# Mutating a nanobody against a ZPR1-type zinc finger protein

The target is a zinc finger ZPR1-type domain-containing protein from the TACK group.

Target sequence: MSDSVPQTKPVWTVIVQCPRCGGDMQVSDYIYEMPIVGKVLISSGKCVKCGYRHSDARAMESHGPQRLVLRVEGPEDLNALVIRSSSASIRMPELGVEINPGPAAQGFITTVEGVLDRVLQVLDALRDDPDVNKEEWARRRREVVEAKEGKRKFTFIIEDPEGVSRIVSDKAERERLYSGYIA

Starting nanobody, numbered sequentially rather than by an antibody scheme: QVQLQESGGGLVQAGGSLRLSCTTSGFTSNIFVLSWFRQAPGEEREFVGAIIVIVGYTTYADSVEGRFTISRDNAKNTFYLQMNSLKTEDTAVYYCARARFFNPYTYGEEDYSVWGQGTQVTVSS

Folding the sequences together gives this model.
């Protein structure tokens, strides 16, 4: 049974220009059926010239421009499934975090806790940046670690003009955005 | 918190079979990738196979495909690596590991944040 199902076979592949170096980058698309959200599409690739990694994720069904809000208060909220497309922003105002959309933005499927892990990776890459105030950096890092450990409550917000991002939680609130959709 | 513990390693003759277990605790969702890695003495840790838990798909390194199978026992929070037709080259410490990011390129150990302590498998000729 399992040996007849392609486990990592893409549904199609395209060549695009690498956003870092302009070289050819092969990007493959995969479709998975996920509980509750249905079919999701994952785009993945790596530039052979410069090593740039491309990642994007989206629900196949669009809900139109929307804002998704989750108040993160406990472990179940930290474990909520998140699909973030590259078209979406993520904001966590209490933590001073903003992840912006853009052509180089990465989409992903993870949990709220997994997004915090990504924030820590970015913060750690900035440790030795001369433009970064080390006391503020340390405070920010501590706050994100506390949030990841469930010791600090916060608000998790996704705004997606394409409507293909998801937060899977009974507590998540959805607002449809019809005019000036990311105002 | 989230913990992984491997068991079931041991000595086995070439051509034989062995089943490893990865017992999980503290897992509160099915949104992860669970993988087996192995490391022979003096070598880098290498990918063996993975299960994408929420969708149930499995993938394997070329060197073990057709011989190794990953499965799960949800009632006991345990994952298994069934190893058949073992070769002396399969001798290694075997680790299970968990990644929270779901993507098809999760073959490198850098994507995994939780690791077990390992279990030794020795295949004699």
């Amino acid at each position: 049974m399992s040996d007849s199902v392609p486990q990592t076979k893409p549904v199609w592949t395209v060549i695009v220009q690498c956003p870092r170096c302009g070289g050819d980058m092969q990007v493959s698309d995969y479709i998975y059926e996920m509980p509750i959200v249905g079919k999701v599409l994952i785009s993945s690739g790596k530039c052979v010239k410069c090593g740039y990694r491309h990642s994007d994720a989206r629900a196949m069904e669009s809900h139109g421009p929307q804002r998704l809000v989750l108040r993160v208060e406990g472990p179940e909220d930290l474990n909520a499934l998140v699909i973030r497309s590259s078209s979406a922003s993520i904001r966590m105002p209490e933590l001073g975090v903003e992840i912006n959309p853009g052509p180089a933005a990465q989409g992903f499927i993870t949990t709220v806790e997994g997004v915090l892990d990504r924030v820590l990776q970015v913060l750690d890459a900035l440790r030795d940046d001369p433009d970064v105030n080390k006391e503020e950096w340390a405070r920010r890092r501590r706050e994100v670690v506390e949030a990841k450990e469930g010791k600090r409550k916060f608000t998790f917000i996704i705004e997606d003009p394409e409507g293909v991002s998801r937060i899977v939680s009974d507590k998540a609130e959805r607002e449809r955005l019809y005019s000036g959709y990311i105002a | 918190q989230v913990q992984l513990q491997e068991s079931g390693g041991g000595l086995v003759q070439a051509g034989g079979s062995l089943r490893l277990s990865c017992t999980t605790s503290g897992f509160t969702s099915n949104i992860f990738v669970l993988s087996w890695f192995r490391q022979a003495p003096g070598e880098e840790r290498e990918f063996v196979g993975a299960i994408i838990v929420i969708v149930g798909y499995t993938t394997y390194a070329d060197s073990v495909e057709g011989r190794f199978t990953i499965s799960r026992d949800n009632a006991k929070n345990t994952f298994y690596l069934q190893m058949n037709s073992l070769k002396t080259e399969d001798t290694a410490v075997y680790y299970c590991a968990r990644a929270r990011f779901f993507n098809p390129y999760t073959y490198g150990e850098e994507d995994y944040s939780v690791w077990g302590q390992g279990t030794q498998v020795t295949v004699s000729s």

Every structure and effect described here comes from computational prediction of the interface, not from measurement.

## 1. T59S

Thr59, in the binder's CDR2, only grazes target Thr8. Changing it to serine is predicted to be tolerated, with no gain, so the starting design remains the incumbent. Serine makes the same faint contact, suggesting that threonine's methyl group contributes little.

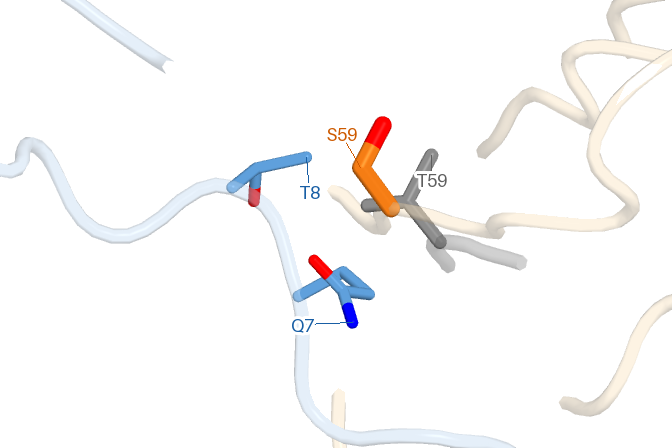
T59S beside target Gln7 and Thr8, with the old side chain in gray, the new one in orange and target residues in blue. Throughout, dashed lines are the polar contacts of just the one model drawn; a bond that most other predictions lack is treated as absent in the text.

## 2. S113D

Ser113, in the binder's CDR3, has no consistent partner on the target. With aspartate here, predicted affinity rises, and the mutant becomes the incumbent.

The new carboxylate lies near target Asp117, an ordinarily repulsive pairing that does not explain the gain. Binder Arg100 acquires a hydrogen bond to target Thr111, so the benefit may be indirect.

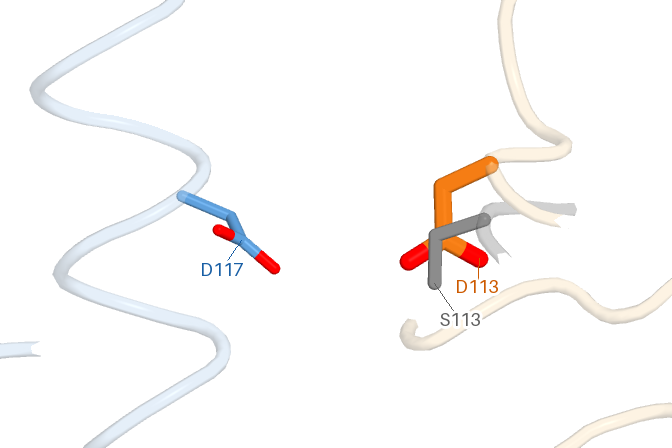
S113D with target Asp117.

## 3. T106W

The binder's CDR3 residue Thr106 brushes target Arg53. Tryptophan leaves the modelled interaction about as strong as before, and the incumbent stays. The large ring finds no lasting contact, so its extra surface apparently goes unused.

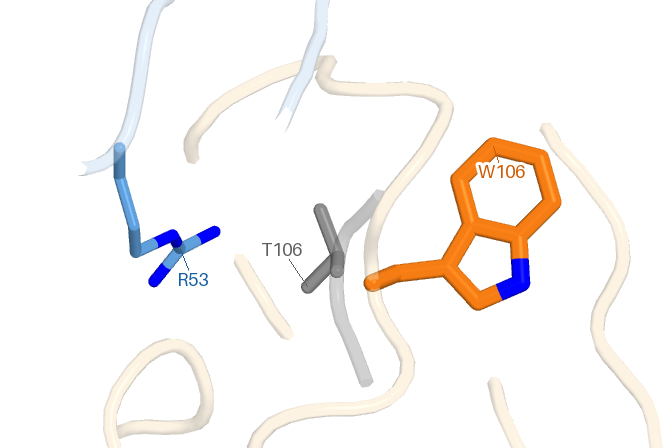
T106W with target Arg53.

## 4. F102S

Phe102, in the binder's CDR3, rests against target Met34 and Ile109 and shares a backbone hydrogen bond with Ile109. Serine is predicted to be severely damaging and is not kept.

The backbone bond survives, and serine even adds a hydrogen bond to the Ile109 backbone. However, the Met34 contact disappears, while binder Pro104 and Tyr105 lose target Ile42 and Ser44, respectively. A small polar side chain probably cannot seat the loop on this hydrophobic surface.

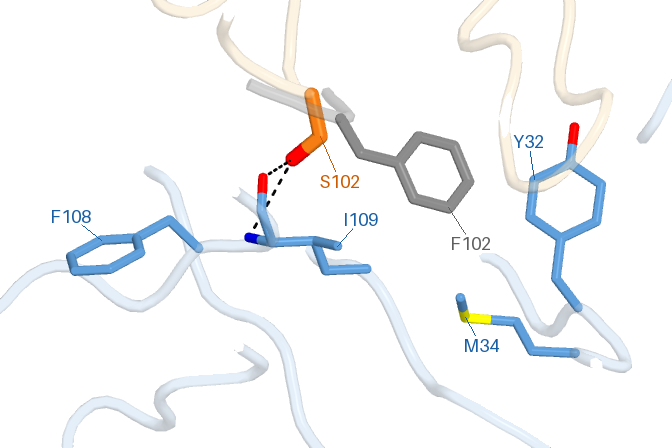
F102S among target Tyr32, Met34, Phe108 and Ile109.

## 5. T28A+D113N

Binder Thr28, in CDR1, hydrogen-bonds to target Asn79, while binder Asp113 sits near the like-charged target Asp117. Together these mutations are expected to hurt, and neither is retained.

Asn113 now hydrogen-bonds to Asp117, and Ala28, lacking a hydroxyl, leans on target Leu78. The binder repositions: its Phe27 reaches target Pro75, Leu78 and Glu149, but its Ile31 leaves target Leu81, Thr110 and Thr111. That exchange may be costly, although neither mutation can be blamed alone.

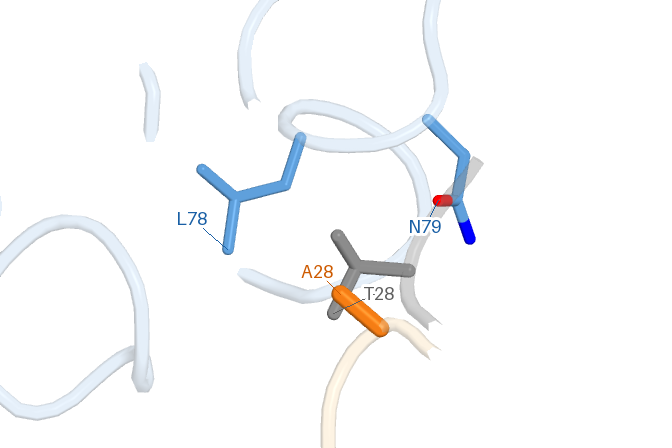
T28A near target Leu78 and Asn79, with the old binder superimposed on the new pose.

## 6. R100Y

Arg100, in the binder's CDR3, forms salt bridges with target Glu113 and Asp117. It also hydrogen-bonds to target Thr111 and, through its backbone, to Thr110. With tyrosine the modelled interaction gets weaker, so arginine stays.

Tyr100 lies against target Gly114 and Asp117 without those polar bonds. The binder moves, and its Ile31 loses target Thr110. A neutral ring seems a poor substitute for a positive charge beside this acidic helix.

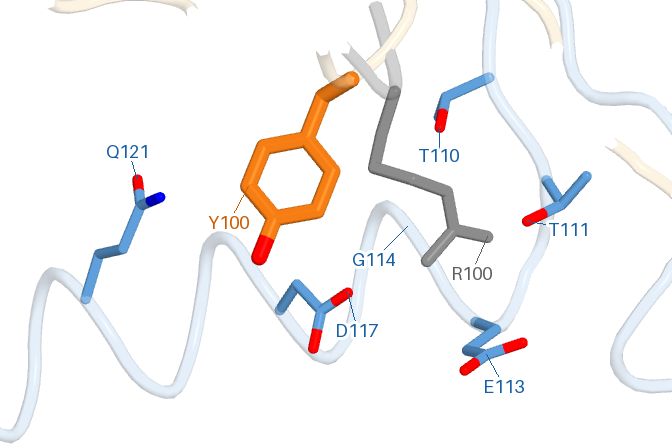
R100Y among target Thr110, Thr111, Glu113, Gly114 and Asp117.

## 7. Y57L+Y105T

Binder Tyr57, in CDR2, contacts target Tyr32, and binder Tyr105, in CDR3, covers target Tyr30, Ser44 and Gly45. Predicted affinity holds roughly steady when both are replaced, and the incumbent is unchanged.

Leu57 meets target Thr8 and Tyr32, while Thr105 keeps only Ser44. Neither binder ring appears essential, though opposing effects could be cancelling.

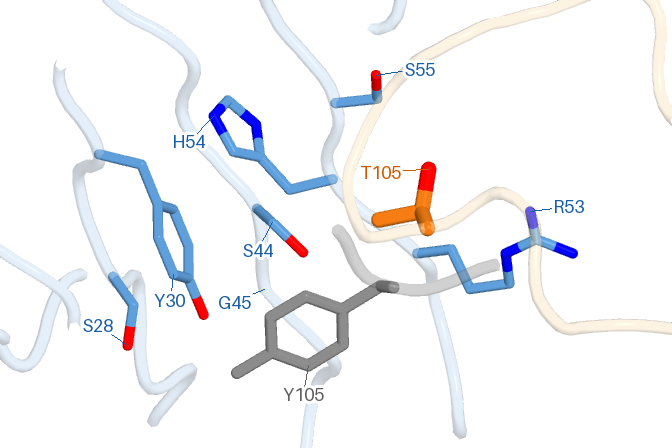
Y105T with nearby target residues, including Tyr30, Ser44 and Gly45.

## 8. Y57D+N103I

Binder Tyr57 again starts against target Tyr32, and binder Asn103, in CDR3, hydrogen-bonds to target Ser44. This pair is predicted to be advantageous, making S113D+Y57D+N103I the incumbent.

Asp57 nestles against target Gln7, Thr8 and Tyr32, hydrogen-bonding to Tyr32 and to both the side chain and backbone of Thr8. Ile103 only skims target Ser44, Arg53 and Ser55, and binder Tyr105 loses Ser44. A carboxylate suits a cluster of hydrogen-bond donors, which could explain the gain, but the two mutations' contributions cannot be separated.

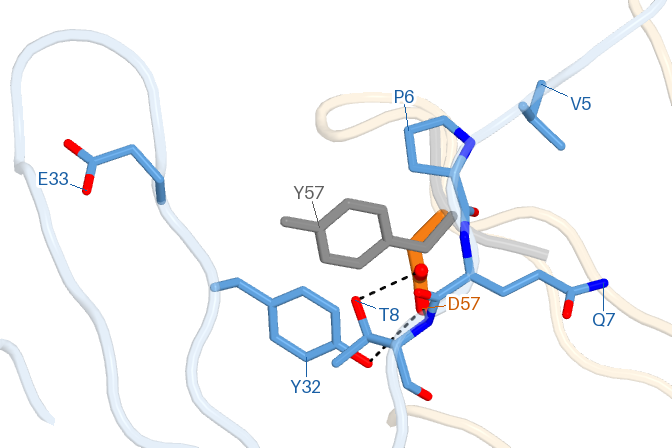
Y57D with surrounding target residues, including Gln7, Thr8 and Tyr32.

## 9. I51N+I103N

Binder Ile51, in CDR2, makes marginal contact with target Val5, as binder Ile103 does with target Ser44, Arg53 and Ser55. With asparagine at both positions, predicted affinity falls sharply, and the incumbent stands.

Asn103 recovers its hydrogen bond to Ser44, while Asn51 has no regular partner. In an altered pose, binder Ile54 reaches target Leu81, but binder Thr28 loses its bond to target Asn79, and binder Asp57 loses target Gln7 and the Thr8 backbone. Ile51 may support the shape of CDR2 from within, or the reversal at 103 may matter; this mutant cannot distinguish the two.

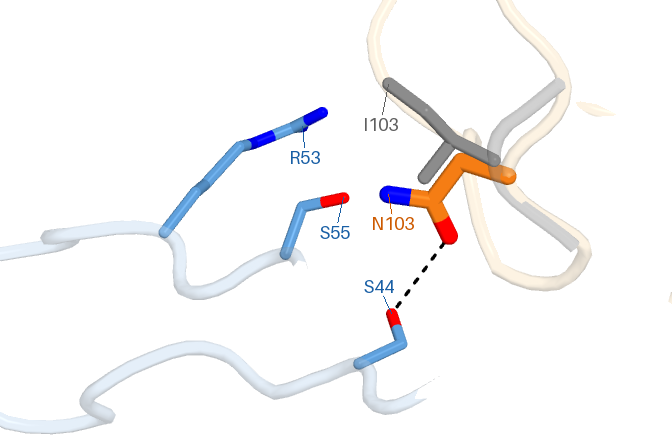
I103N beside target Ser44, Arg53 and Ser55.

## 10. F102T

In the incumbent, binder Phe102 touches target Tyr32, Met34, Ile42 and Ile109 and retains its backbone bond with Ile109. Threonine is expected to hurt badly and is dropped.

Thr102 gives up those contacts and hydrogen-bonds to target Arg118. The binder settles differently, with its Phe101 on target Ile109 and its Arg100 near the similarly charged target Lys148. Its Thr28 and Asp57 each lose a hydrogen bond. As with serine, a hydroxyl seems ill suited to this nonpolar site.

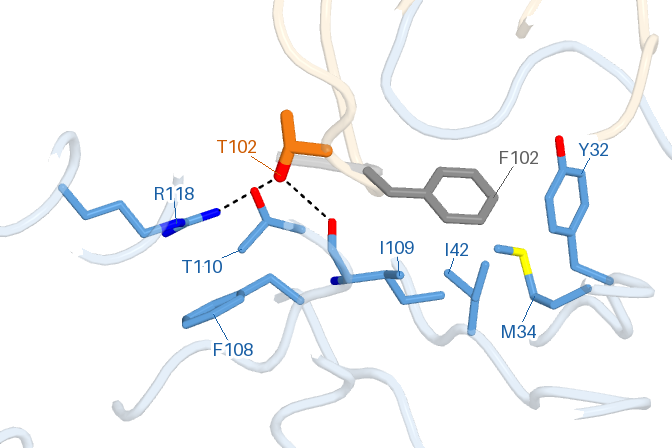
F102T among target Tyr32, Met34, Ile42, Ile109 and Arg118.

## 11. F101S

Phe101, in the binder's CDR3, lies against target Phe108, Thr110 and Arg118. Serine weakens the modelled interaction, so the incumbent is retained.

Ser101 hydrogen-bonds to Arg118, while binder Thr28 and Ser29 each lose a contact with target Asn79. The new bond probably cannot repay the loss of the ring's broad packing surface.

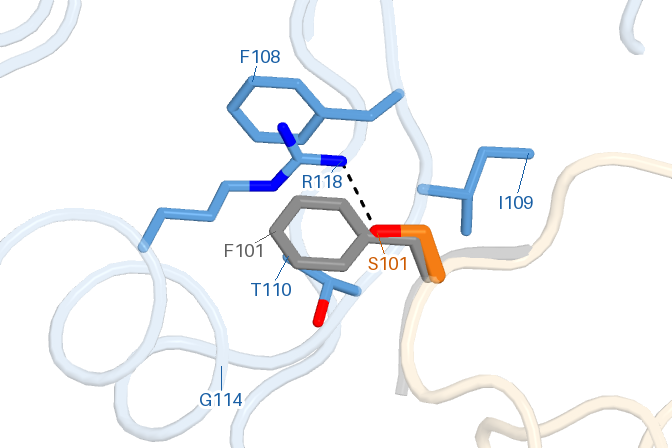
F101S with nearby target residues, including Phe108, Thr110 and Arg118.

## 12. G56D

Gly56, in the binder's CDR2, lightly touches target Val5 and Pro6. Aspartate is predicted to be tolerated but brings no advantage and is not carried forward. It just reaches Pro6, consistent with a peripheral position that has room for a side chain.

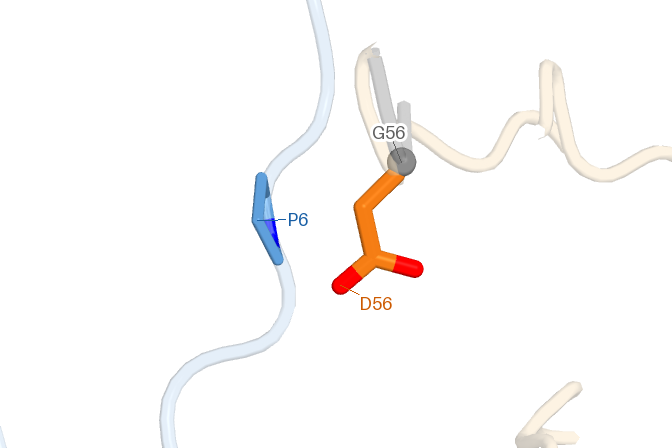
G56D beside target Pro6.

## 13. D57V+F101Q

Binder Asp57 contacts target Gln7 and hydrogen-bonds to Thr8 and Tyr32, while binder Phe101 sits on target Phe108, Thr110 and Arg118. The modelled interaction gets much weaker in this mutant, which is set aside.

Val57 still touches Thr8 and Tyr32, but its side chain cannot hydrogen-bond. Gln101 engages only Arg118, through packing and a hydrogen bond. The binder is displaced, and its Arg100 loses the backbone bond to target Thr110. The penalty exceeds that of F101S, hinting that Asp57 matters, although glutamine and serine need not behave alike.

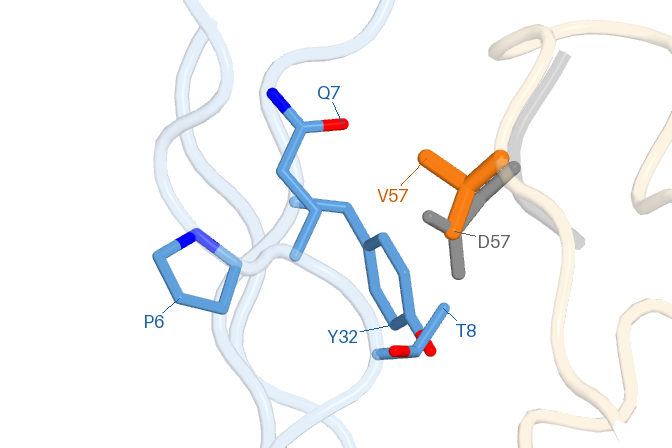
D57V among target Pro6, Gln7, Thr8 and Tyr32.

## 14. T58E

Thr58, in the binder's CDR2, rests on target Val5. Glutamate leaves predicted affinity essentially unchanged, and the incumbent remains. Glu58 preserves the Val5 contact, which apparently does not require threonine. Binder Ser29 parts from target Asn79 without evident cost.

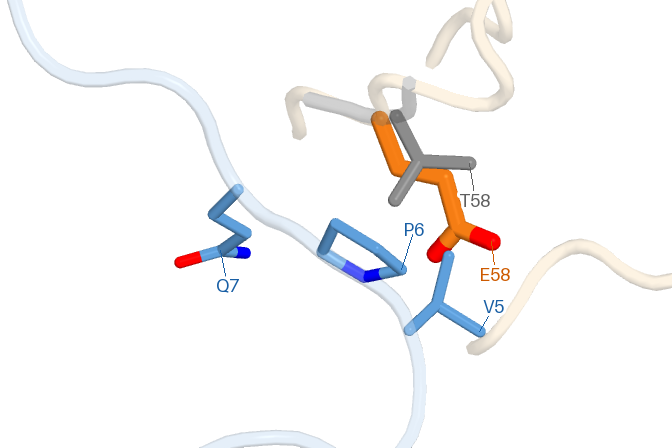
T58E beside target Val5, Pro6 and Gln7.

## 15. F102I

Binder Phe102 spans target Tyr32, Met34, Ile42 and Ile109, with its backbone bonded to that of Ile109. With isoleucine, predicted affinity rises greatly, and this mutant becomes the incumbent.

Ile102 keeps the backbone bond but packs only against Ile109. Binder Val55 gains target Met34, while binder Asp57 and Thr58 lose target Gln7 and Val5, respectively. These contacts alone do not explain so large a gain. A beta-branched side chain may favor pairing with the target's strand, but threonine is also branched, so hydrophobic character seems necessary too.

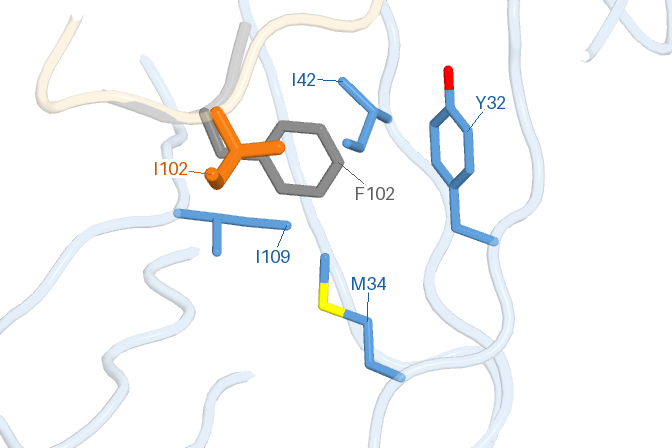
F102I among target Tyr32, Met34, Ile42 and Ile109.

## The resulting design

The best design overall is Y57D+F102I+N103I+S113D. Its interface is modelled with confidence, and its predicted affinity is far above that of the start.

Final sequence: QVQLQESGGGLVQAGGSLRLSCTTSGFTSNIFVLSWFRQAPGEEREFVGAIIVIVGDTTYADSVEGRFTISRDNAKNTFYLQMNSLKTEDTAVYYCARARFIIPYTYGEEDYDVWGQGTQVTVSS

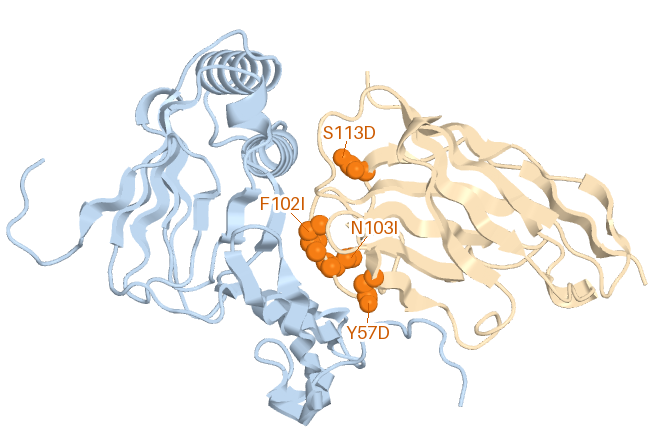
The final complex, with the target in pale blue, the binder in pale orange and the side chains that differ from the start as orange spheres.

## What this target wants from a binder

The predictions favor an interface centered on binder positions 100 to 102. They prefer arginine at 100 for target Glu113 and Asp117, and an aromatic ring at 101 for target Phe108, Thr110 and Arg118. At 102 they prefer a hydrophobic residue, isoleucine best among those tried, with its backbone paired to target Ile109.

Around this core, the favored design bonds binder Thr28 to target Asn79 and binder Asp57 to target Thr8, and carries Ile103, although these positions change only in double mutants. Binder Asp113 is favored despite its acidic neighbor. The model also places binder Ile31, Ile52, Ile54, Val55 and Pro104 on largely nonpolar target surfaces, and pairs binder Glu110 and Asp111 with target Arg53; none of these is tested by mutation.

The predictions argue against removing the charge at 100 or placing small polar residues at 101 or 102, even when they form new hydrogen bonds. The mutations tried at the peripheral positions 56, 58, 59 and 106 are expected to make little difference.